Side-chain substitutions in a nanobody against adenine phosphoribosyltransferase

The target is adenine phosphoribosyltransferase from Drosophila pseudoobscura pseudoobscura.

Target sequence: MSQVSAEDKLDYVKSKIGEYPNFPKEGILFRDIFGALTDPKACVYLRDLLVQYIRQSQPEVEVIVGLDSRGFLFNLLLATELGVGYTPIRKKGKLAGEVVSVEYQLEYGSDTFELQRTAIQPGQKVVIVDDLLATGGSLLAASELVRKVGGVVLESLVVMELVGLDGRKKLDCKVHSLIKY

Starting nanobody, numbered sequentially along the chain: QVQLVESGGGVVQPGRSLRLSCAASGSTFVLISMGWYRQAPGKQRELVASIDLLDDLINYADSVKGRFTISRDNSKNTMYLQMNSLKPEDTAVYYCYAIAIDRRSLSKYDFYDYWGQGTQVTVSS

Structure prediction before any mutation:
């Protein structure tokens, strides 16, 4: 066999995602992308899957945006493979220079994401990349930040999705997940 | 916030059965795990059974395996504990426990845990 199918690559990547019962709390099954990233074959397959998907679905992409912190794992790799730039979205206070921000009020405080104002030029076409879609709050905030600086959100792409949390429902752009749990 | 209300406790003879219920309510949170803990007088609170609501992974304490069954009604956010072949050593206050994520959170894994008020189960002749 001189070829590996996309389905076989995906199965292999999924088999290498770490699973940790009762972490960080009793009754939680934590899925850990780092298990896959320590395996060289899974790294290559994950790259192939992400790059192939973006080339097919969003060939006009100009900037890859990654979210704090595990979204960053893919940014430089994808940007270089696709011939585009990348920029991070970070939690409050972690980026230098002028930032735009989105703040959400929670029952017990607030959450804030930031993007450097100059990181994306108006009209630039963006794919947002992260490791996990859970409640969808982080991807929604990321989309809002990209739009605040005049960027165009083409799609949000994640490695893993927790389908039972219905995070996909709150997003108003195209969303793709490689692995659904 | 999540509120947990237990019901179904009582006094029963050894060998008999009880069914506990835990109703969960809350508008801004998603439940991702539920379970039952118990605390006998003078002892530490211990896990009885738990269920991962995303993957349906169930765990039981060794002392209750084969006798107790945890289940849930997916449409109602209600969890049950069927307790068969009850023994005096099952006497305890049984607490419903849940873990939730705030739907509004920007963090993917900010978990909150909640406890019910407890329901007494007494197994005695």

All structures and effects on binding described here are computed predictions, not measurements.

The first variant, S105W in the nanobody's CDR3, is predicted to impair binding severely relative to the starting design, which serves as the reference. The serine forms a hydrogen bond with target D111, whereas with tryptophan the model finds no reliable placement for the nanobody. The large indole ring may not fit where a small hydroxyl does, but there are no dependable new contacts to confirm this.

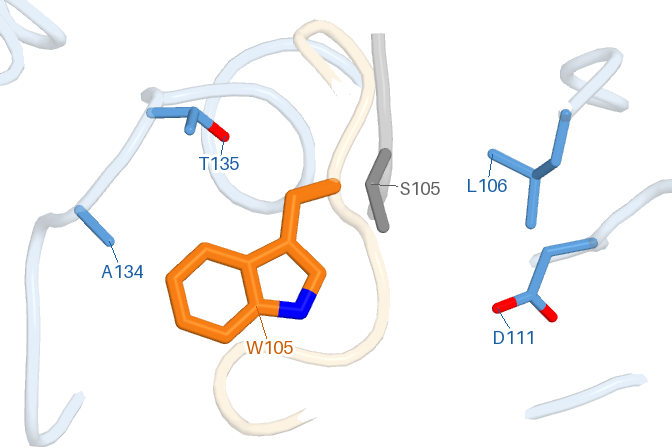
Binder substitution S105W near target L106, D111, A134 and T135, with the old side chain in gray, the new one in orange and target residues in blue. Only one of the repeated predictions is pictured each time, with dashes for its possible hydrogen bonds; only those that persist from model to model count as bonds in the text.

S107R, also in CDR3, leaves predicted affinity about the same. The serine only grazes target D111. Arginine forms a salt bridge with that aspartate but also comes close to the positive charge of target K91, so attraction and repulsion may cancel. Binder R104 gains a hydrogen bond to the backbone of target Q105, without evident benefit. The reference is unchanged.

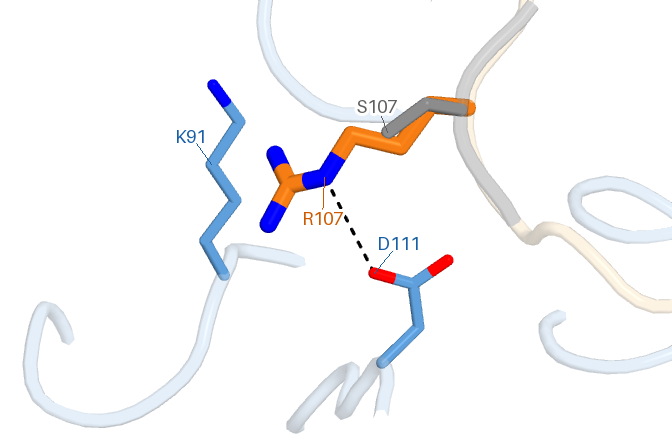
Binder substitution S107R with target K91 and D111.

With I101F in CDR3, predicted affinity falls. Isoleucine packs against target T135, and the phenylalanine variant cannot be positioned with confidence. Both side chains are hydrophobic, which suggests that size or shape matters here. Isoleucine stays.

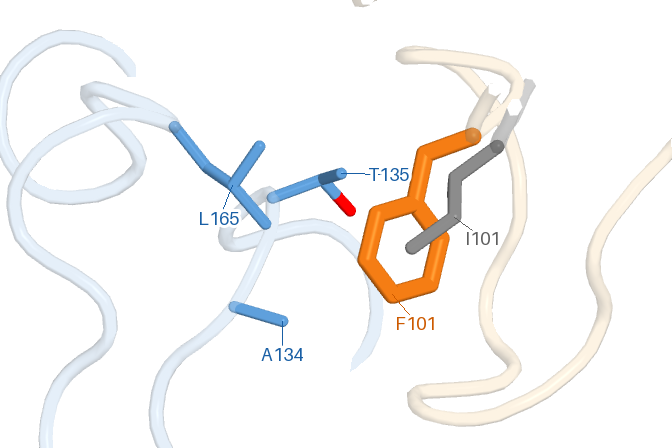
Binder substitution I101F with target A134, T135 and L165.

The CDR2 substitution D55L makes the nanobody less likely to bind, by the model. Aspartate forms a salt bridge with target R31, while leucine merely brushes target L29, R31 and Y181. New packing between binder Y97 and target E26 does not compensate. The likely cost is a charge pair given up for little hydrophobic contact, and D55 is retained.

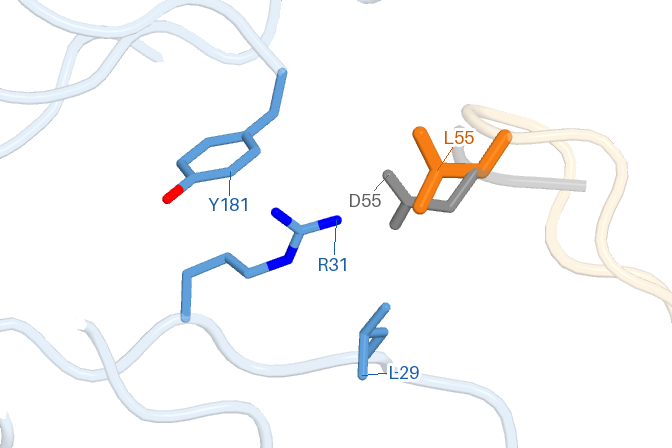
Binder substitution D55L with target L29, R31 and Y181.

S107E has no appreciable effect on predicted binding. In place of serine's faint contact with target D111, glutamate forms a salt bridge with target K91, and binder R104 again bonds to the backbone of target Q105. Either charge thus finds a partner from this position, yet neither helps, perhaps because each has a like charge nearby and must shed water to pair. The reference keeps its serine.

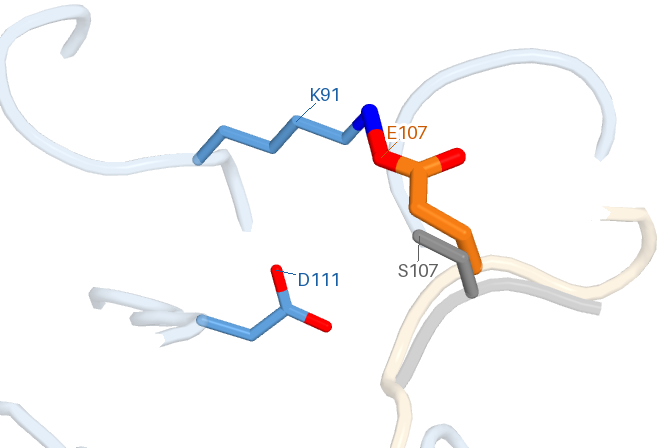
Binder substitution S107E with target K91 and D111.

Predicted affinity also holds steady with L54V in CDR2. Leucine packs against target G164 and L165, and the shorter valine reaches only L165. Meanwhile, binder I32 gains contact with target L165 and binder D102 with target L106, which may offset the loss. The substitution is not adopted.

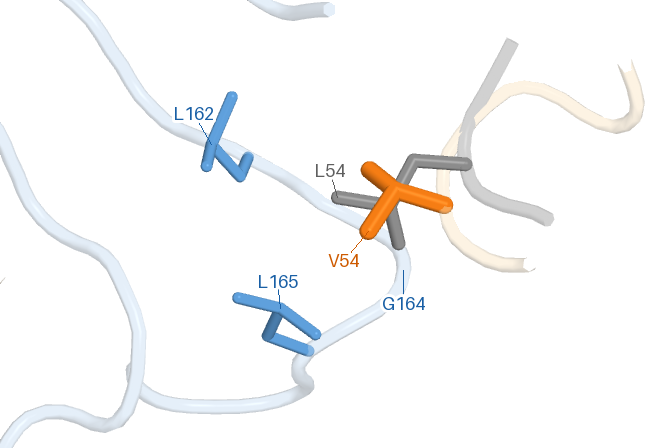
Binder substitution L54V with target L162, G164 and L165.

S107Y is predicted to improve binding. Where serine hardly meets the target, tyrosine packs against target K91, D111 and F113 and forms a hydrogen bond with the backbone of T112. Binder D102 also gains a hydrogen bond to the backbone of target E107. Taken with the arginine and glutamate variants, this suggests that the site rewards a broad, neutral ring with a polar tip more than a salt bridge. This variant becomes the reference.

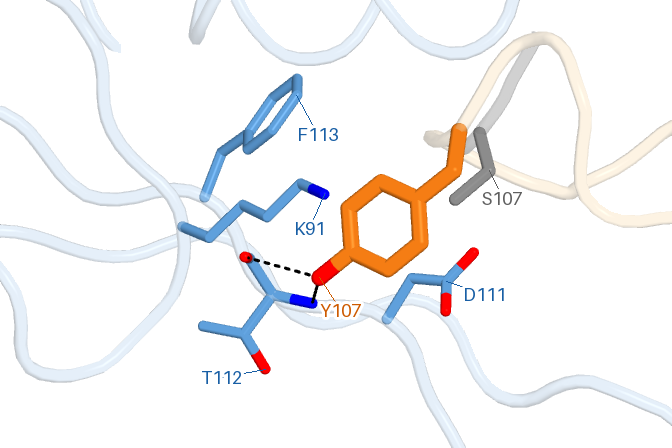
Binder substitution S107Y with target K91, D111, T112 and F113.

On that background, D52N in CDR2 raises predicted affinity. Aspartate packs against target G27 and hydrogen bonds to the backbone of L29. Asparagine keeps the packing but bonds to the backbone of G27 instead. The two side chains are nearly the same size, so the gain plausibly comes from chemistry: an amide can donate a hydrogen bond to a backbone carbonyl and is less costly to bury than a carboxylate. N52 joins Y107 in the reference.

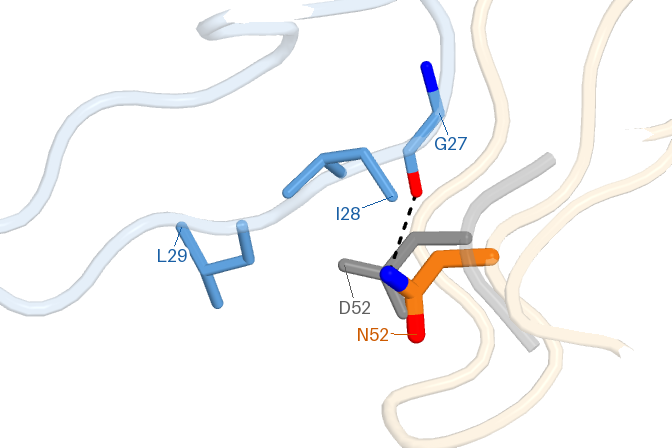
Binder substitution D52N with target G27, I28 and L29.

With L106I in CDR3, the nanobody is more likely to bind, by the model. Both isomers pack against target Y104, D111, T112, F113 and A141, and both hydrogen bond to D111 through their backbone. Isoleucine trades contact with target G137 for S138, where it also forms a backbone-to-backbone hydrogen bond. Its neighbors adjust too. Binder S105 loses its bond to target D111 and packs against target L106, while binder Y107 gains a backbone hydrogen bond to target D111 and packing against T112. Branching closer to the main chain may seat this stretch of the loop better. I106 is carried forward.

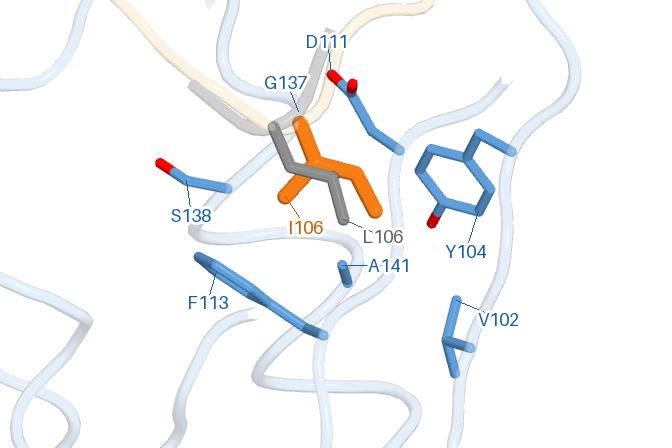
Binder substitution L106I with target V102, Y104, D111, F113, G137, S138 and A141.

F111D, further along CDR3, is predicted to impair binding. Phenylalanine lies against target P24, K25 and I28, whereas aspartate retains only K25, with which it forms a salt bridge. Elsewhere, binder I32 loses contact with target L165, and binder K108 loses a hydrogen bond to the backbone of target L132. Binder S105 recovers its bond to target D111 and binder N52 packs against target G27, but these gains fall short. A charge pair appears to be a poor replacement for a ring covering nonpolar surface, so F111 remains.

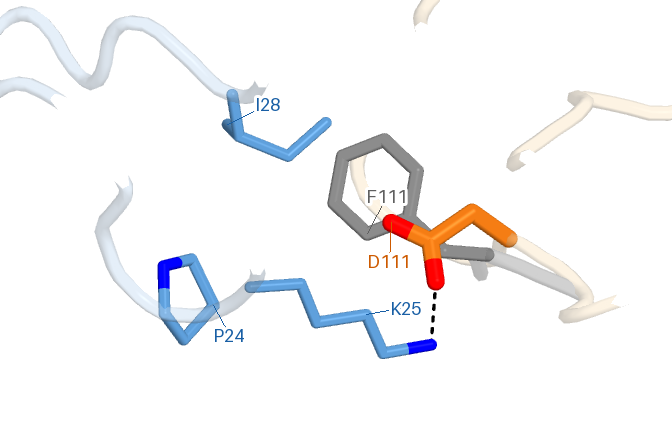
Binder substitution F111D with target P24, K25 and I28.

The CDR1 substitution L31F makes little difference to predicted affinity. Neither leucine nor phenylalanine has a persistent contact with the target, so the larger ring presumably has nothing to engage. The reference stands.

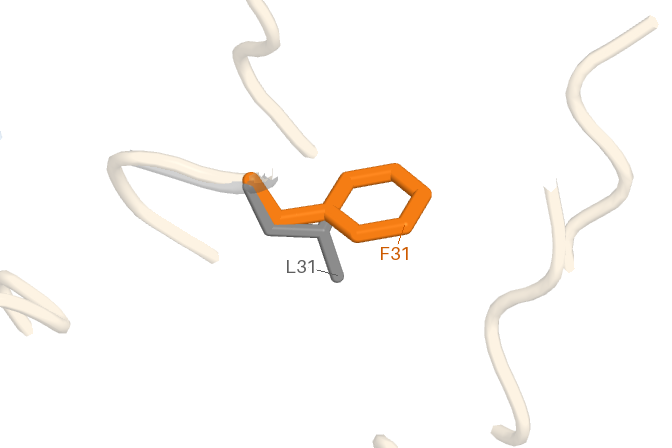
Binder substitution L31F, with no target residue close enough to be drawn.

Predicted affinity falls sharply with D102Y in CDR3. In the reference, the aspartate packs against target L106 and hydrogen bonds to the backbone of target E107. With tyrosine, the model gives no trustworthy arrangement of the complex. Loss of that bond or crowding by the ring could be responsible, and this variant cannot distinguish them. D102 is kept.

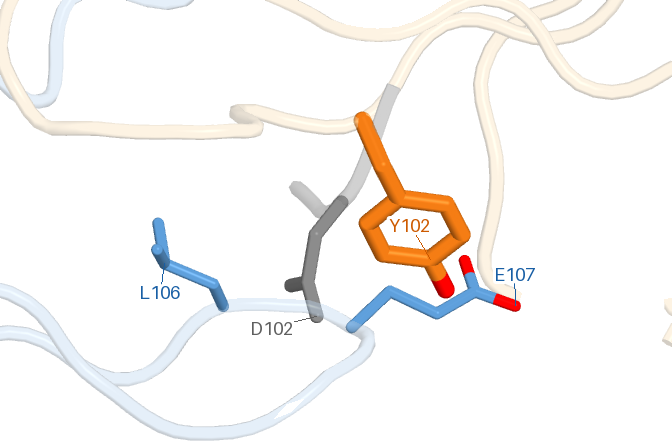
Binder substitution D102Y with target L106 and E107.

F29Y in CDR1 leaves the nanobody about as likely to bind, by the model. Phenylalanine packs against target E107 and Y108. Tyrosine keeps the packing on E107 and adds a hydrogen bond to it, but loses Y108. The exchange appears to be an even one, and the reference retains F29.

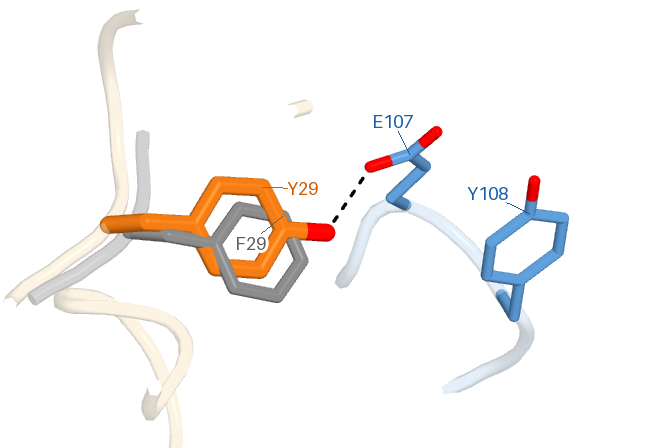
Binder substitution F29Y with target E107 and Y108.

Y114F, at the end of CDR3, is likewise predicted to be neutral. With or without its hydroxyl, the ring only skims target Y108, which suggests that the hydroxyl contributes little in this reference. A new hydrogen bond from binder T28 to target E107 brings no clear advantage, and the variant is set aside.

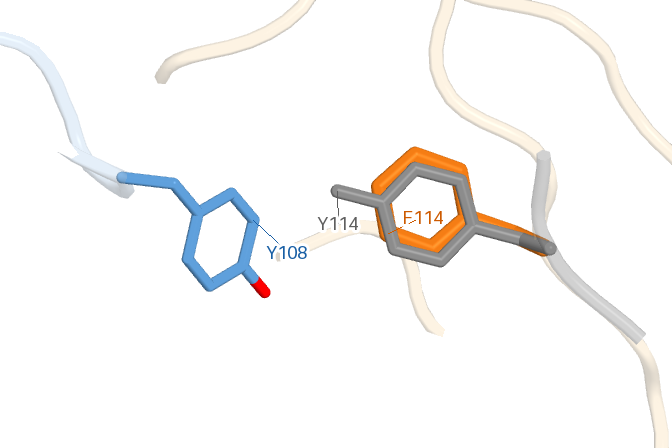
Binder substitution Y114F with target Y108.

Together, I32L in CDR1 and I99V in CDR3 are predicted to improve binding. Leucine at 32 packs against target I28 and L165, and valine at 99 against target K25 and I28, just as the isoleucines did. Binder Y97 gains packing against target E26, while binder Y107 loses its packing on target T112 and binder F111 its contact with target I28. These shifts do not clearly explain the gain, although a subtly better fit around target I28 is possible. Neither substitution is tested alone, so neither can be credited separately. Both are adopted.

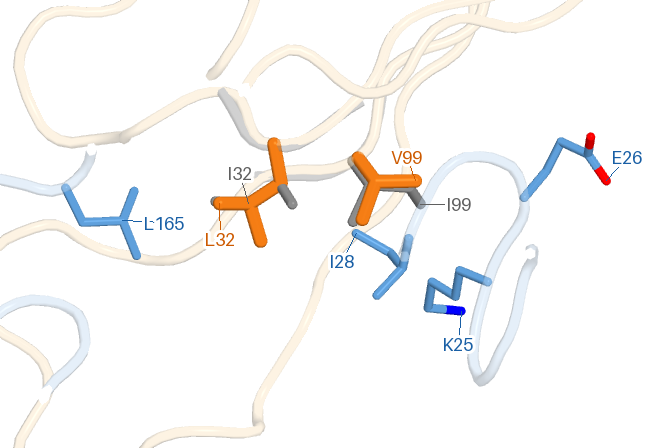
Binder substitutions I32L and I99V with target K25, E26, I28 and L165.

The best design overall carries I32L, D52N, I99V, L106I and S107Y. Its interface is modelled with confidence, and it is predicted to bind far better than the starting nanobody.

Final sequence: QVQLVESGGGVVQPGRSLRLSCAASGSTFVLLSMGWYRQAPGKQRELVASINLLDDLINYADSVKGRFTISRDNSKNTMYLQMNSLKPEDTAVYYCYAVAIDRRSIYKYDFYDYWGQGTQVTVSS

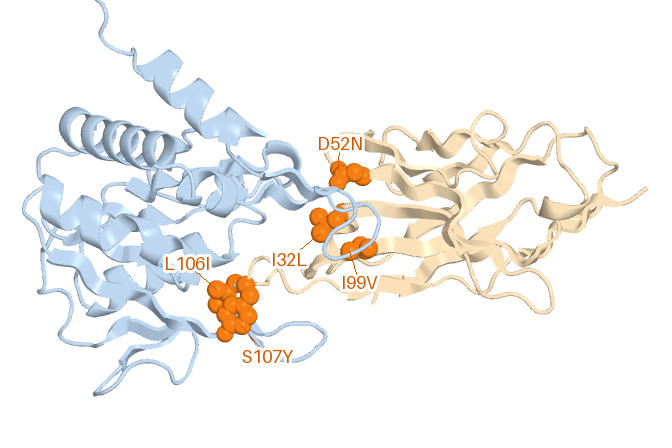
The whole final complex, with the target in pale blue, the binder in pale orange and the side chains that differ from the start as orange spheres.

For this target, the predictions favor closely fitted packing supported by backbone hydrogen bonds. In CDR3, they prefer isoleucine at 106, against target Y104, F113 and A141, and tyrosine at 107, against target K91, D111 and F113. Along the target segment from P24 to I28, they favor phenylalanine over aspartate at binder 111, a neutral amide at 52, and the aliphatic pair L32 and V99. Binder D55 is worth keeping opposite target R31, as is D102 beside the backbone of target E107. Salt bridges from binder K108 to target D130 and D131, and from binder D113 to target K25, persist from start to finish, although no variant tests them.

The predictions argue against bulky aromatic replacements at binder 101, 102 and 105, and against exchanging established packing for a charge pair. Adding a charge at 107 offers no predicted benefit, nor do the conservative substitutions tried at 29, 31, 54 and 114.